# Mutating a minibinder against a conserved Alphaproteobacteria protein

A tyrosine sits on a strand of the target, near a helix bearing charged and aromatic side chains. The target is a conserved expressed protein from Alphaproteobacteria, or possibly one domain of it, and its partner is a 64-residue minibinder. Every structure and outcome here is computed, and none is measured.

Target: MAHADIFNAIYTNKVWGNGSGEGSAEELTRDYRKFLHNFLRANHIRSVVDLGCGDWQFSRHMDWSGIEYCGIDVSSVVLETTRNFSAPNIRFQEMNGIEGELPSADLLICKDVVQHWSNTDILQLFPKLPRFRLALITNAFHPAITENQDIVTGDFRPLNLLAKPFDIKGSYIYCFMAGEPKGVFLWSRGD

Starting binder: MTKEELDKLAKEKYEEFLKAAKEEGAIEVVEKLIPLPNGLVAIIINYIFKDGKVESPNAQVVKL

A model of the two together, with the target as the first chain:
Amino acid sequence: MAHADIFNAIYTNKVWGNGSGEGSAEELTRDYRKFLHNFLRANHIRSVVDLGCGDWQFSRHMDWSGIEYCGIDVSSVVLETTRNFSAPNIRFQEMNGIEGELPSADLLICKDVVQHWSNTDILQLFPKLPRFRLALITNAFHPAITENQDIVTGDFRPLNLLAKPFDIKGSYIYCFMAGEPKGVFLWSRGD
Amino acid sequence: MTKEELDKLAKEKYEEFLKAAKEEGAIEVVEKLIPLPNGLVAIIINYIFKDGKVESPNAQVVKL
Repeated sequence: MAHADIFNAIYTNKVWGNGSGEGSAEELTRDYRKFLHNFLRANHIRSVVDLGCGDWQFSRHMDWSGIEYCGIDVSSVVLETTRNFSAPNIRFQEMNGIEGELPSADLLICKDVVQHWSNTDILQLFPKLPRFRLALITNAFHPAITENQDIVTGDFRPLNLLAKPFDIKGSYIYCFMAGEPKGVFLWSRGD
Repeated sequence: MTKEELDKLAKEKYEEFLKAAKEEGAIEVVEKLIPLPNGLVAIIINYIFKDGKVESPNAQVVKL
């Protein structure tokens, strides 16, 4: 599929350096990992879908005990090594998360993914969110953006999910620096 | 949700998080409440340290 070809080429040619790029490096994700650890416990998360799990650079440092984790990526190339982290409660699935039907879980994690998607592809994610009680969508974030630049999927730009053309109810609850400004957007199903 | 219910929740969670933050060496916490659909509230706690650094928040979604 076209998205698989794009992201497989990115990984094969090391366009983002080693694996999922600098935004996933251990020291750049330390603050995010602390936030996520506390979030998982405070909200009693027992199941996670991680859309765009990549090479698992930050995720390998998380304590997933007691959580049923499903990592999803469209790239067979990146998953070739990421599957080595499999465990009884940790599985990985090759899938186009835009076109496919996502598994249900307490929490969707989607970190450093949608900043690489066209506006049209991002809009296709929002109807899937009700499969989850909560969603944390993390992106390169500029709050002054009032209209999001469109891109070809596989490219990059910062986002503001509260700005045009997106019409999604939610809030950026946490902003941090990881080579660039990042924002964590919280969406809730309301139950 | 009523203002009274929100104020009570805010006070209870603030005191809980302030205790935890001081155990981690923070000097102050900043609490923010974000209303969500169907009576849910996201409670966001940021820890403030002596040098003005704001550490990653704790965030909890609760129902009134």

The starting binder lays its third strand along the target's helix, from D31 to N43, and touches that tyrosine, Y174. Its other strands and a loop reach the target's S171, I173, G190 and D191. Each step mutates the template, meaning the best binder so far.

## F17A

If we swap in F17A, does the binder hold the target any differently? Yes, it is predicted to hold far better, and this becomes the template.

Position 17, in the binder's first helix, has no lasting target contact with either side chain. Elsewhere, binder K53 gains a salt bridge to target D31, and binder V54 settles against target Y174 with a backbone hydrogen bond. The binder's I34, N38 and P57 lose their respective links to target S171, G190 and Y174. Removing the ring may let the binder's strands sit differently.

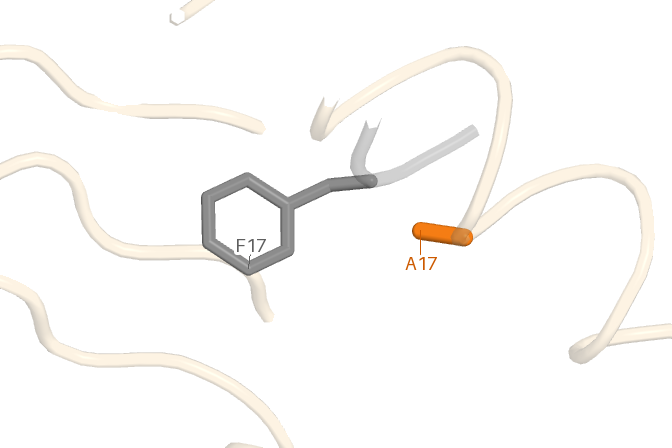
F17A has no target residue near enough to draw; in the close-ups, old side chains are gray, new ones orange and target residues blue. The close-ups each come from a single predicted structure, whose polar contacts are dashed; the text counts only contacts that most of the models share.

## I44L

What does I44L do to complex formation? It is predicted to disfavour it, so the template stays.

Both side chains, on the binder's second strand, rest against target I173, but binder V54 loses its packing with target Y174. Isoleucine branches nearer the backbone and generally suits strands better, which may matter here.

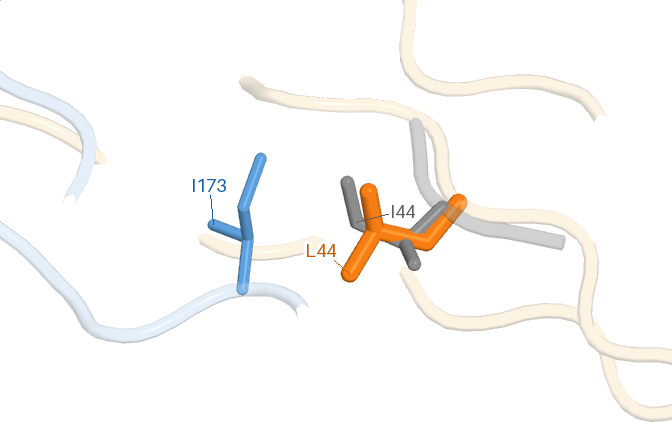
I44L is shown with target I173.

## K53M and E55Q

Do K53M and E55Q give the target a stronger partner than the template? No, a far weaker one is predicted.

These mutations neutralise two charges on the binder's third strand. M53 only grazes target D31, where lysine formed a salt bridge. Q55 touches and hydrogen-bonds to D31, but gives up glutamate's salt bridge to target K34. Losing the charge pairs probably outweighs relieving the repulsion between E55 and D31, though neither mutation can be blamed separately.

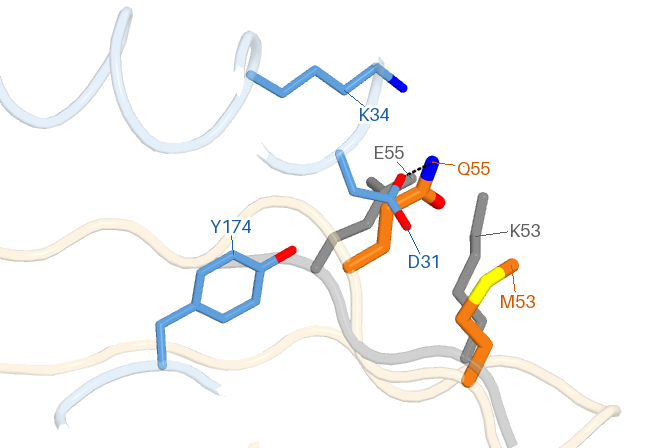
K53M and E55Q are shown with target D31, K34 and Y174.

## E55Y

Does swapping in E55Y change the binder's hold? Yes, the modelled hold is much weaker.

The tyrosine lies against target D31 and K34, but cannot form glutamate's salt bridge with K34. As this mutation comes alone, it suggests that covering this charged patch is a poor substitute for pairing with it.

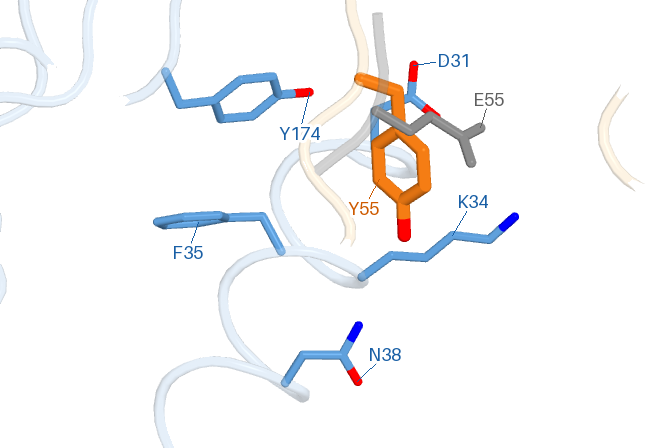
E55Y is shown with target D31, K34, F35, N38 and Y174.

## V54I and E55A

How does complex formation fare with V54I and E55A? It is predicted to be strongly disfavoured.

Binder V54 has packing and a backbone hydrogen bond with target Y174, whereas I54 merely brushes Y174 and C175. A55 abandons the bridge to target K34 and scarcely reaches Y174. This stretch of the third strand seems to loosen, through either mutation or both.

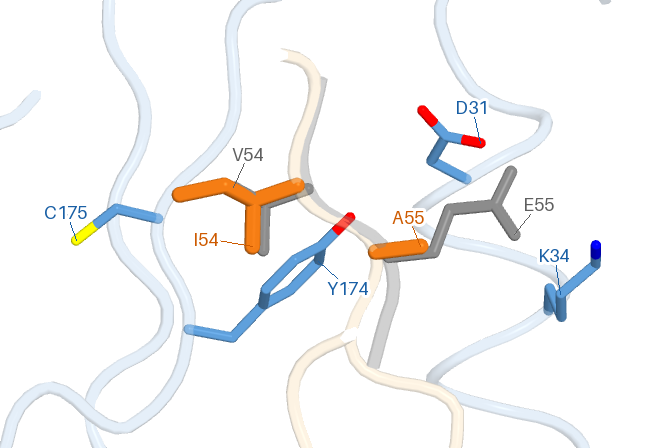
V54I and E55A are shown with target D31, K34, Y174 and C175.

## A59F

Does A59F make the binder a stronger partner? No, it is predicted to be far weaker.

Binder A59, on the third strand, nestles against target F35 and F39 while its backbone hydrogen-bonds to target N43. With phenylalanine, the binder cannot be placed reliably, so the new contacts are unknown. A plausible inference is that the ring has no room.

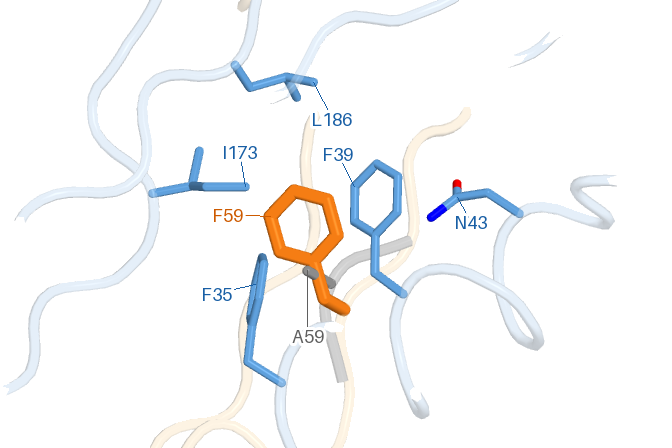
A59F is shown with target F35, F39, N43, I173 and L186.

## I34R and N46K

With I34R and N46K swapped in, does the binder hold any differently? Yes, it is expected to lose much of its hold.

On the binder's first strand, I34 lies against target I173. Arginine instead contacts target S171, hydrogen-bonding to it and to the backbone of Y172. On the second strand, N46 has no stable contact and K46 only skims I173. Binder V54 also loses its hold on target Y174. Positive charges may suit the greasy surface around I173 poorly, but their effects are not separated.

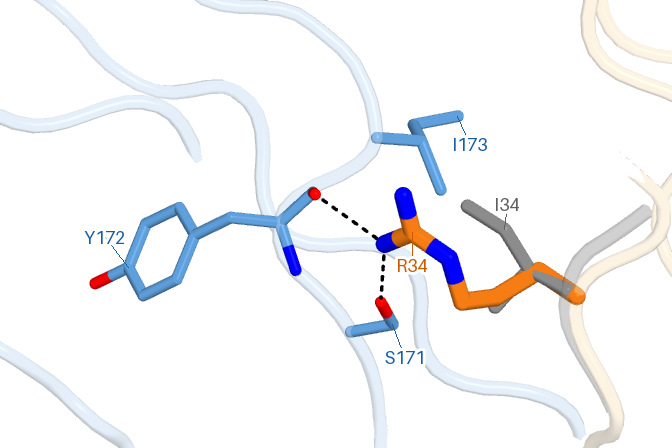
I34R is shown with target S171, Y172 and I173.

## N38D

What is the outlook for complex formation with N38D? It is predicted to be heavily disfavoured.

This binder loop position touches target G190 before and after, so the contacts do not explain the result. The new negative charge may be unwelcome near D191 at the target's end, or may disturb the loop.

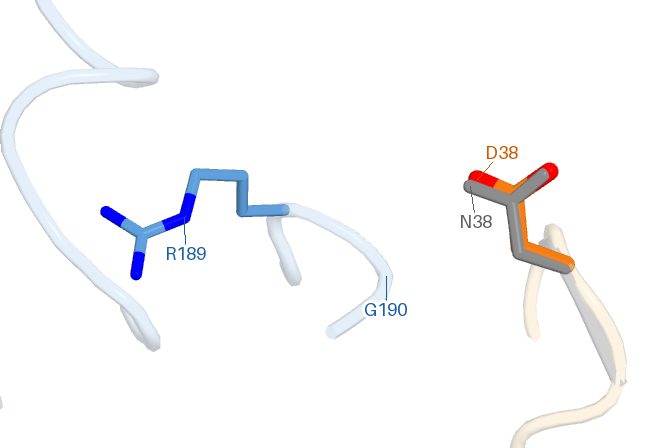
Binder N38D is shown with target R189 and G190.

## E55D

Would E55D offer the target a stronger partner? No, a weaker one is predicted.

Aspartate keeps the contact and salt bridge with target K34 and no longer crowds target D31, but binder V54 loses its packing against target Y174. The shorter side chain may pull the strand out of place to reach the lysine. The penalty is smaller than for E55Y, consistent with the charge being useful.

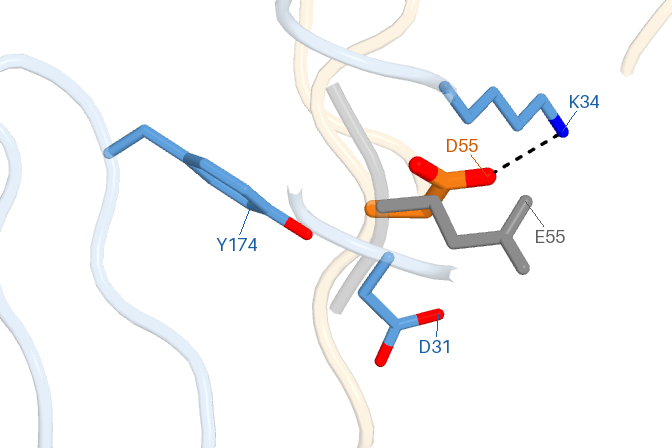
E55D is shown with target D31, K34 and Y174.

## E55A and K63R

If E55A and K63R go in together, does the hold change? Yes, it is predicted to weaken greatly.

At the end of the binder's third strand, K63 hardly meets target G190, while R63 hydrogen-bonds to the backbone of G190 and D191 and leans on D191. However, A55 forfeits the bridge to target K34, and binder V54 comes away from target Y174. Whatever arginine adds, it apparently cannot cover those losses.

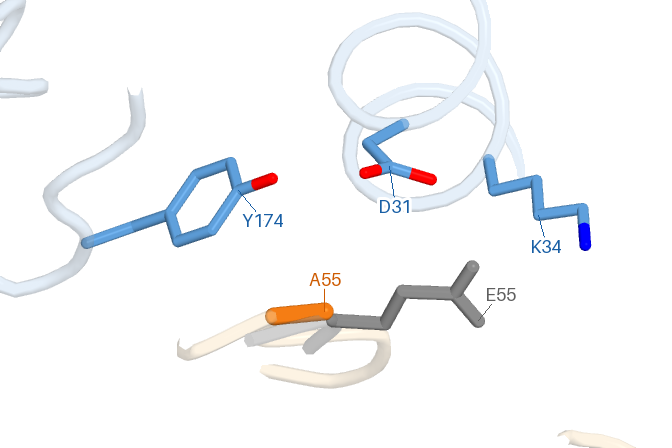
E55A is shown with target D31, K34 and Y174.

## E55Q and S56E

What happens to complex formation with E55Q and S56E? It is computed to be strongly disfavoured.

The negative charge moves one place along the strand. E56 takes over the bridge to target K34, giving up serine's contacts with target F35 and Y174, while Q55 only just reaches target D31. Binder P57 picks up F35 and Y174, and binder N58 hydrogen-bonds to target N38. Yet the binder's K53 bridge, V54 backbone bond and N38 contact with target G190 all go. A bridge to K34 seems insufficient if the strand shifts to make it.

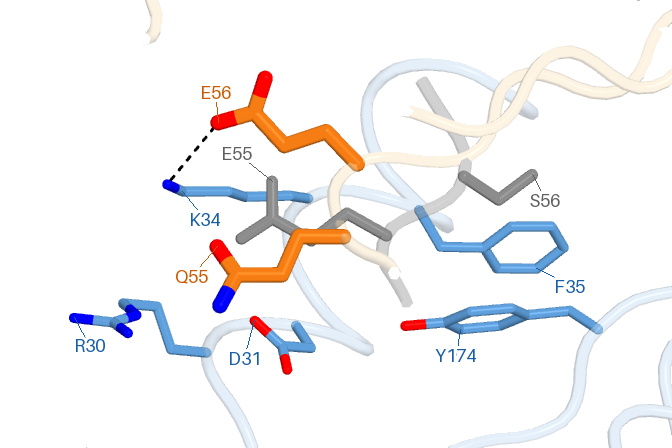
E55Q and S56E are shown with target R30, D31, K34, F35 and Y174.

## L36F and Q60R

Is the binder a stronger partner with L36F and Q60R? No, the prediction is a much weaker one.

On the binder's first strand, L36 lightly touches target L186, whereas F36 spreads over G170, L186, W187 and S188. On the third strand, R60 meets target A42 just as glutamine does. Binder I34 slides from target I173 to S171, binder N38 trades packing on target G190 for a hydrogen bond to its backbone, and binder V54 loses its packing with target Y174. The ring may displace its neighbours, although the arginine could also be responsible.

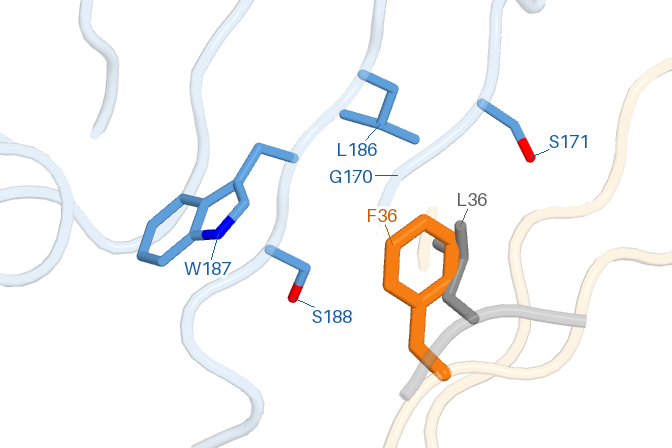
L36F is shown with target G170, S171, L186, W187 and S188.

## A59L

Does swapping in A59L alter the binder's hold? Yes, the predicted hold drops sharply.

As with phenylalanine, no dependable placement of the binder emerges. Since an aliphatic and an aromatic replacement both fare badly, size is the likely problem beside target F35 and F39.

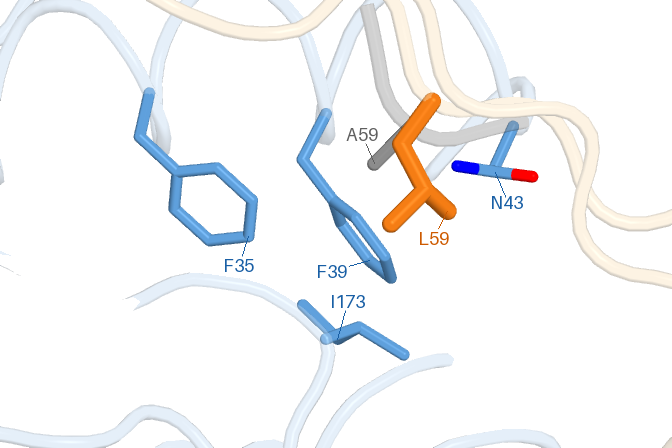
A59L is shown with target F35, F39, N43 and I173.

## S56I

How does S56I affect complex formation? It is predicted to be disfavoured.

Isoleucine touches target F35 and Y174 just as serine does, but binder V54 loses both its packing and its backbone bond with Y174. Although aromatic neighbours often welcome a hydrophobic group, the extra bulk may prop the strand away.

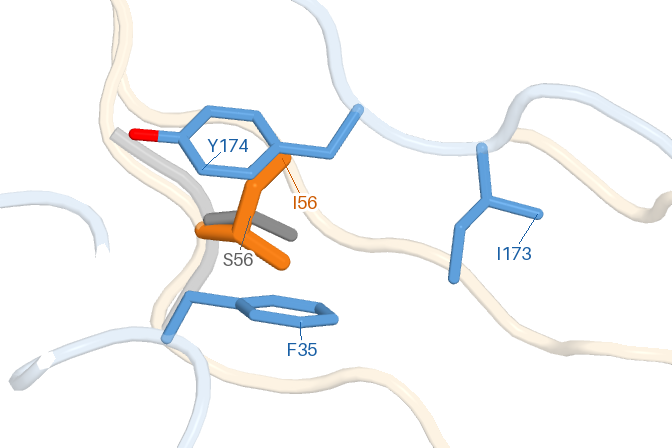
S56I is shown with target F35, I173 and Y174.

## P57Q

Does P57Q give the target a stronger partner? Yes, a far stronger one is predicted, and it becomes the template.

Both proline and glutamine hydrogen-bond through their backbone to target N38. Now binder S56 does so too, and binder K63 bonds to the backbone of target G190, though binder A59 loses contact with target F39. Proline restricts the backbone and fits poorly within strands, so removing it probably lets the third strand align better.

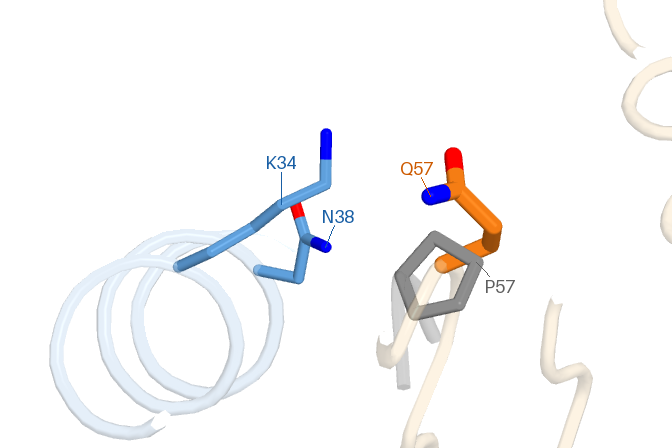
P57Q is shown with target K34 and N38.

## L40E and Q57I

If we swap in L40E and Q57I, does the binder hold any differently? Yes, it is predicted to hold better, and both mutations are kept.

On the binder's second strand, E40 retains leucine's contact with target G190 and adds a hydrogen bond to target S188, while binder N38 loses touch with G190. I57 preserves the backbone bond to target N38. The new polar bond may help, as may isoleucine's preference for strands, but the credit cannot be divided.

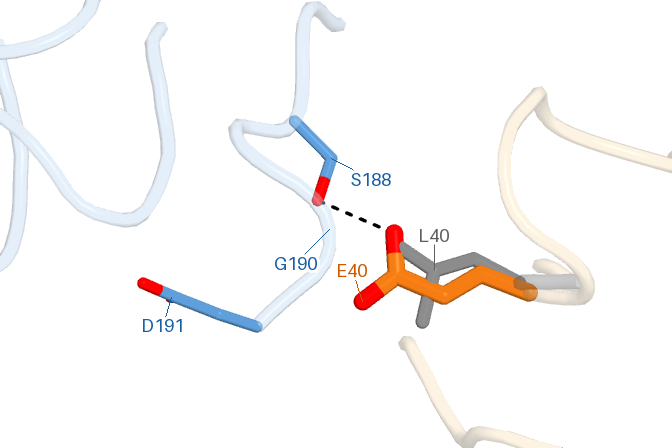
L40E is shown with target S188, G190 and D191.

## What the target wants

The best design carries F17A, L40E and P57I, the last reached by way of glutamine. It is predicted to bind far better than the start, with a confidently modelled interface.

Final binder: MTKEELDKLAKEKYEEALKAAKEEGAIEVVEKLIPLPNGEVAIIINYIFKDGKVESINAQVVKL

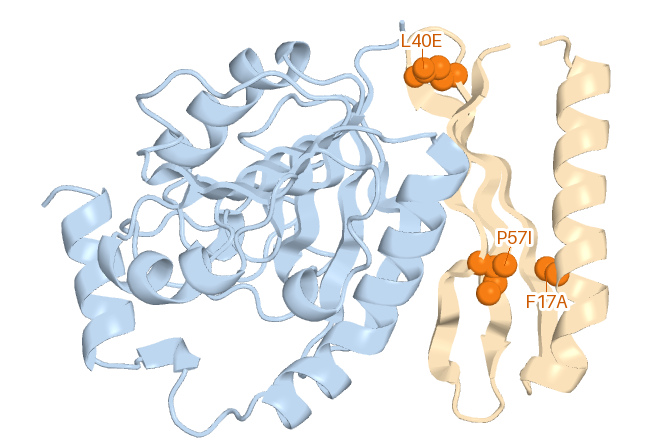
The final complex shows the target in pale blue and the binder in pale orange, with side chains that differ from the start as orange spheres.

The predictions favour an interface carried by the binder's third strand. Its backbone hydrogen-bonds to target Y174 from position 54, to target N38 from 56 and 57, and to target N43 from 59 and 61. They favour lysine at 53 facing target D31, glutamate at 55 facing target K34, small side chains at 56 and 59 beside target F35, and a residue other than proline at 57.

Around that strand, the favoured design keeps hydrophobic contacts: binder I34 and I44 on target I173, binder L36 on target L186, and binder V61 on target L134. At the edge, binder E40 and K63 hydrogen-bond to target S188 and G190. Away from the interface, alanine is preferred to phenylalanine at binder position 17.

The predictions argue against enlarging the binder's 56 or 59, neutralising or shortening its 55, and placing aspartate at its 38 or leucine at its 44. Added side-chain contacts tend to come with weaker predicted binding when they also unseat the third strand.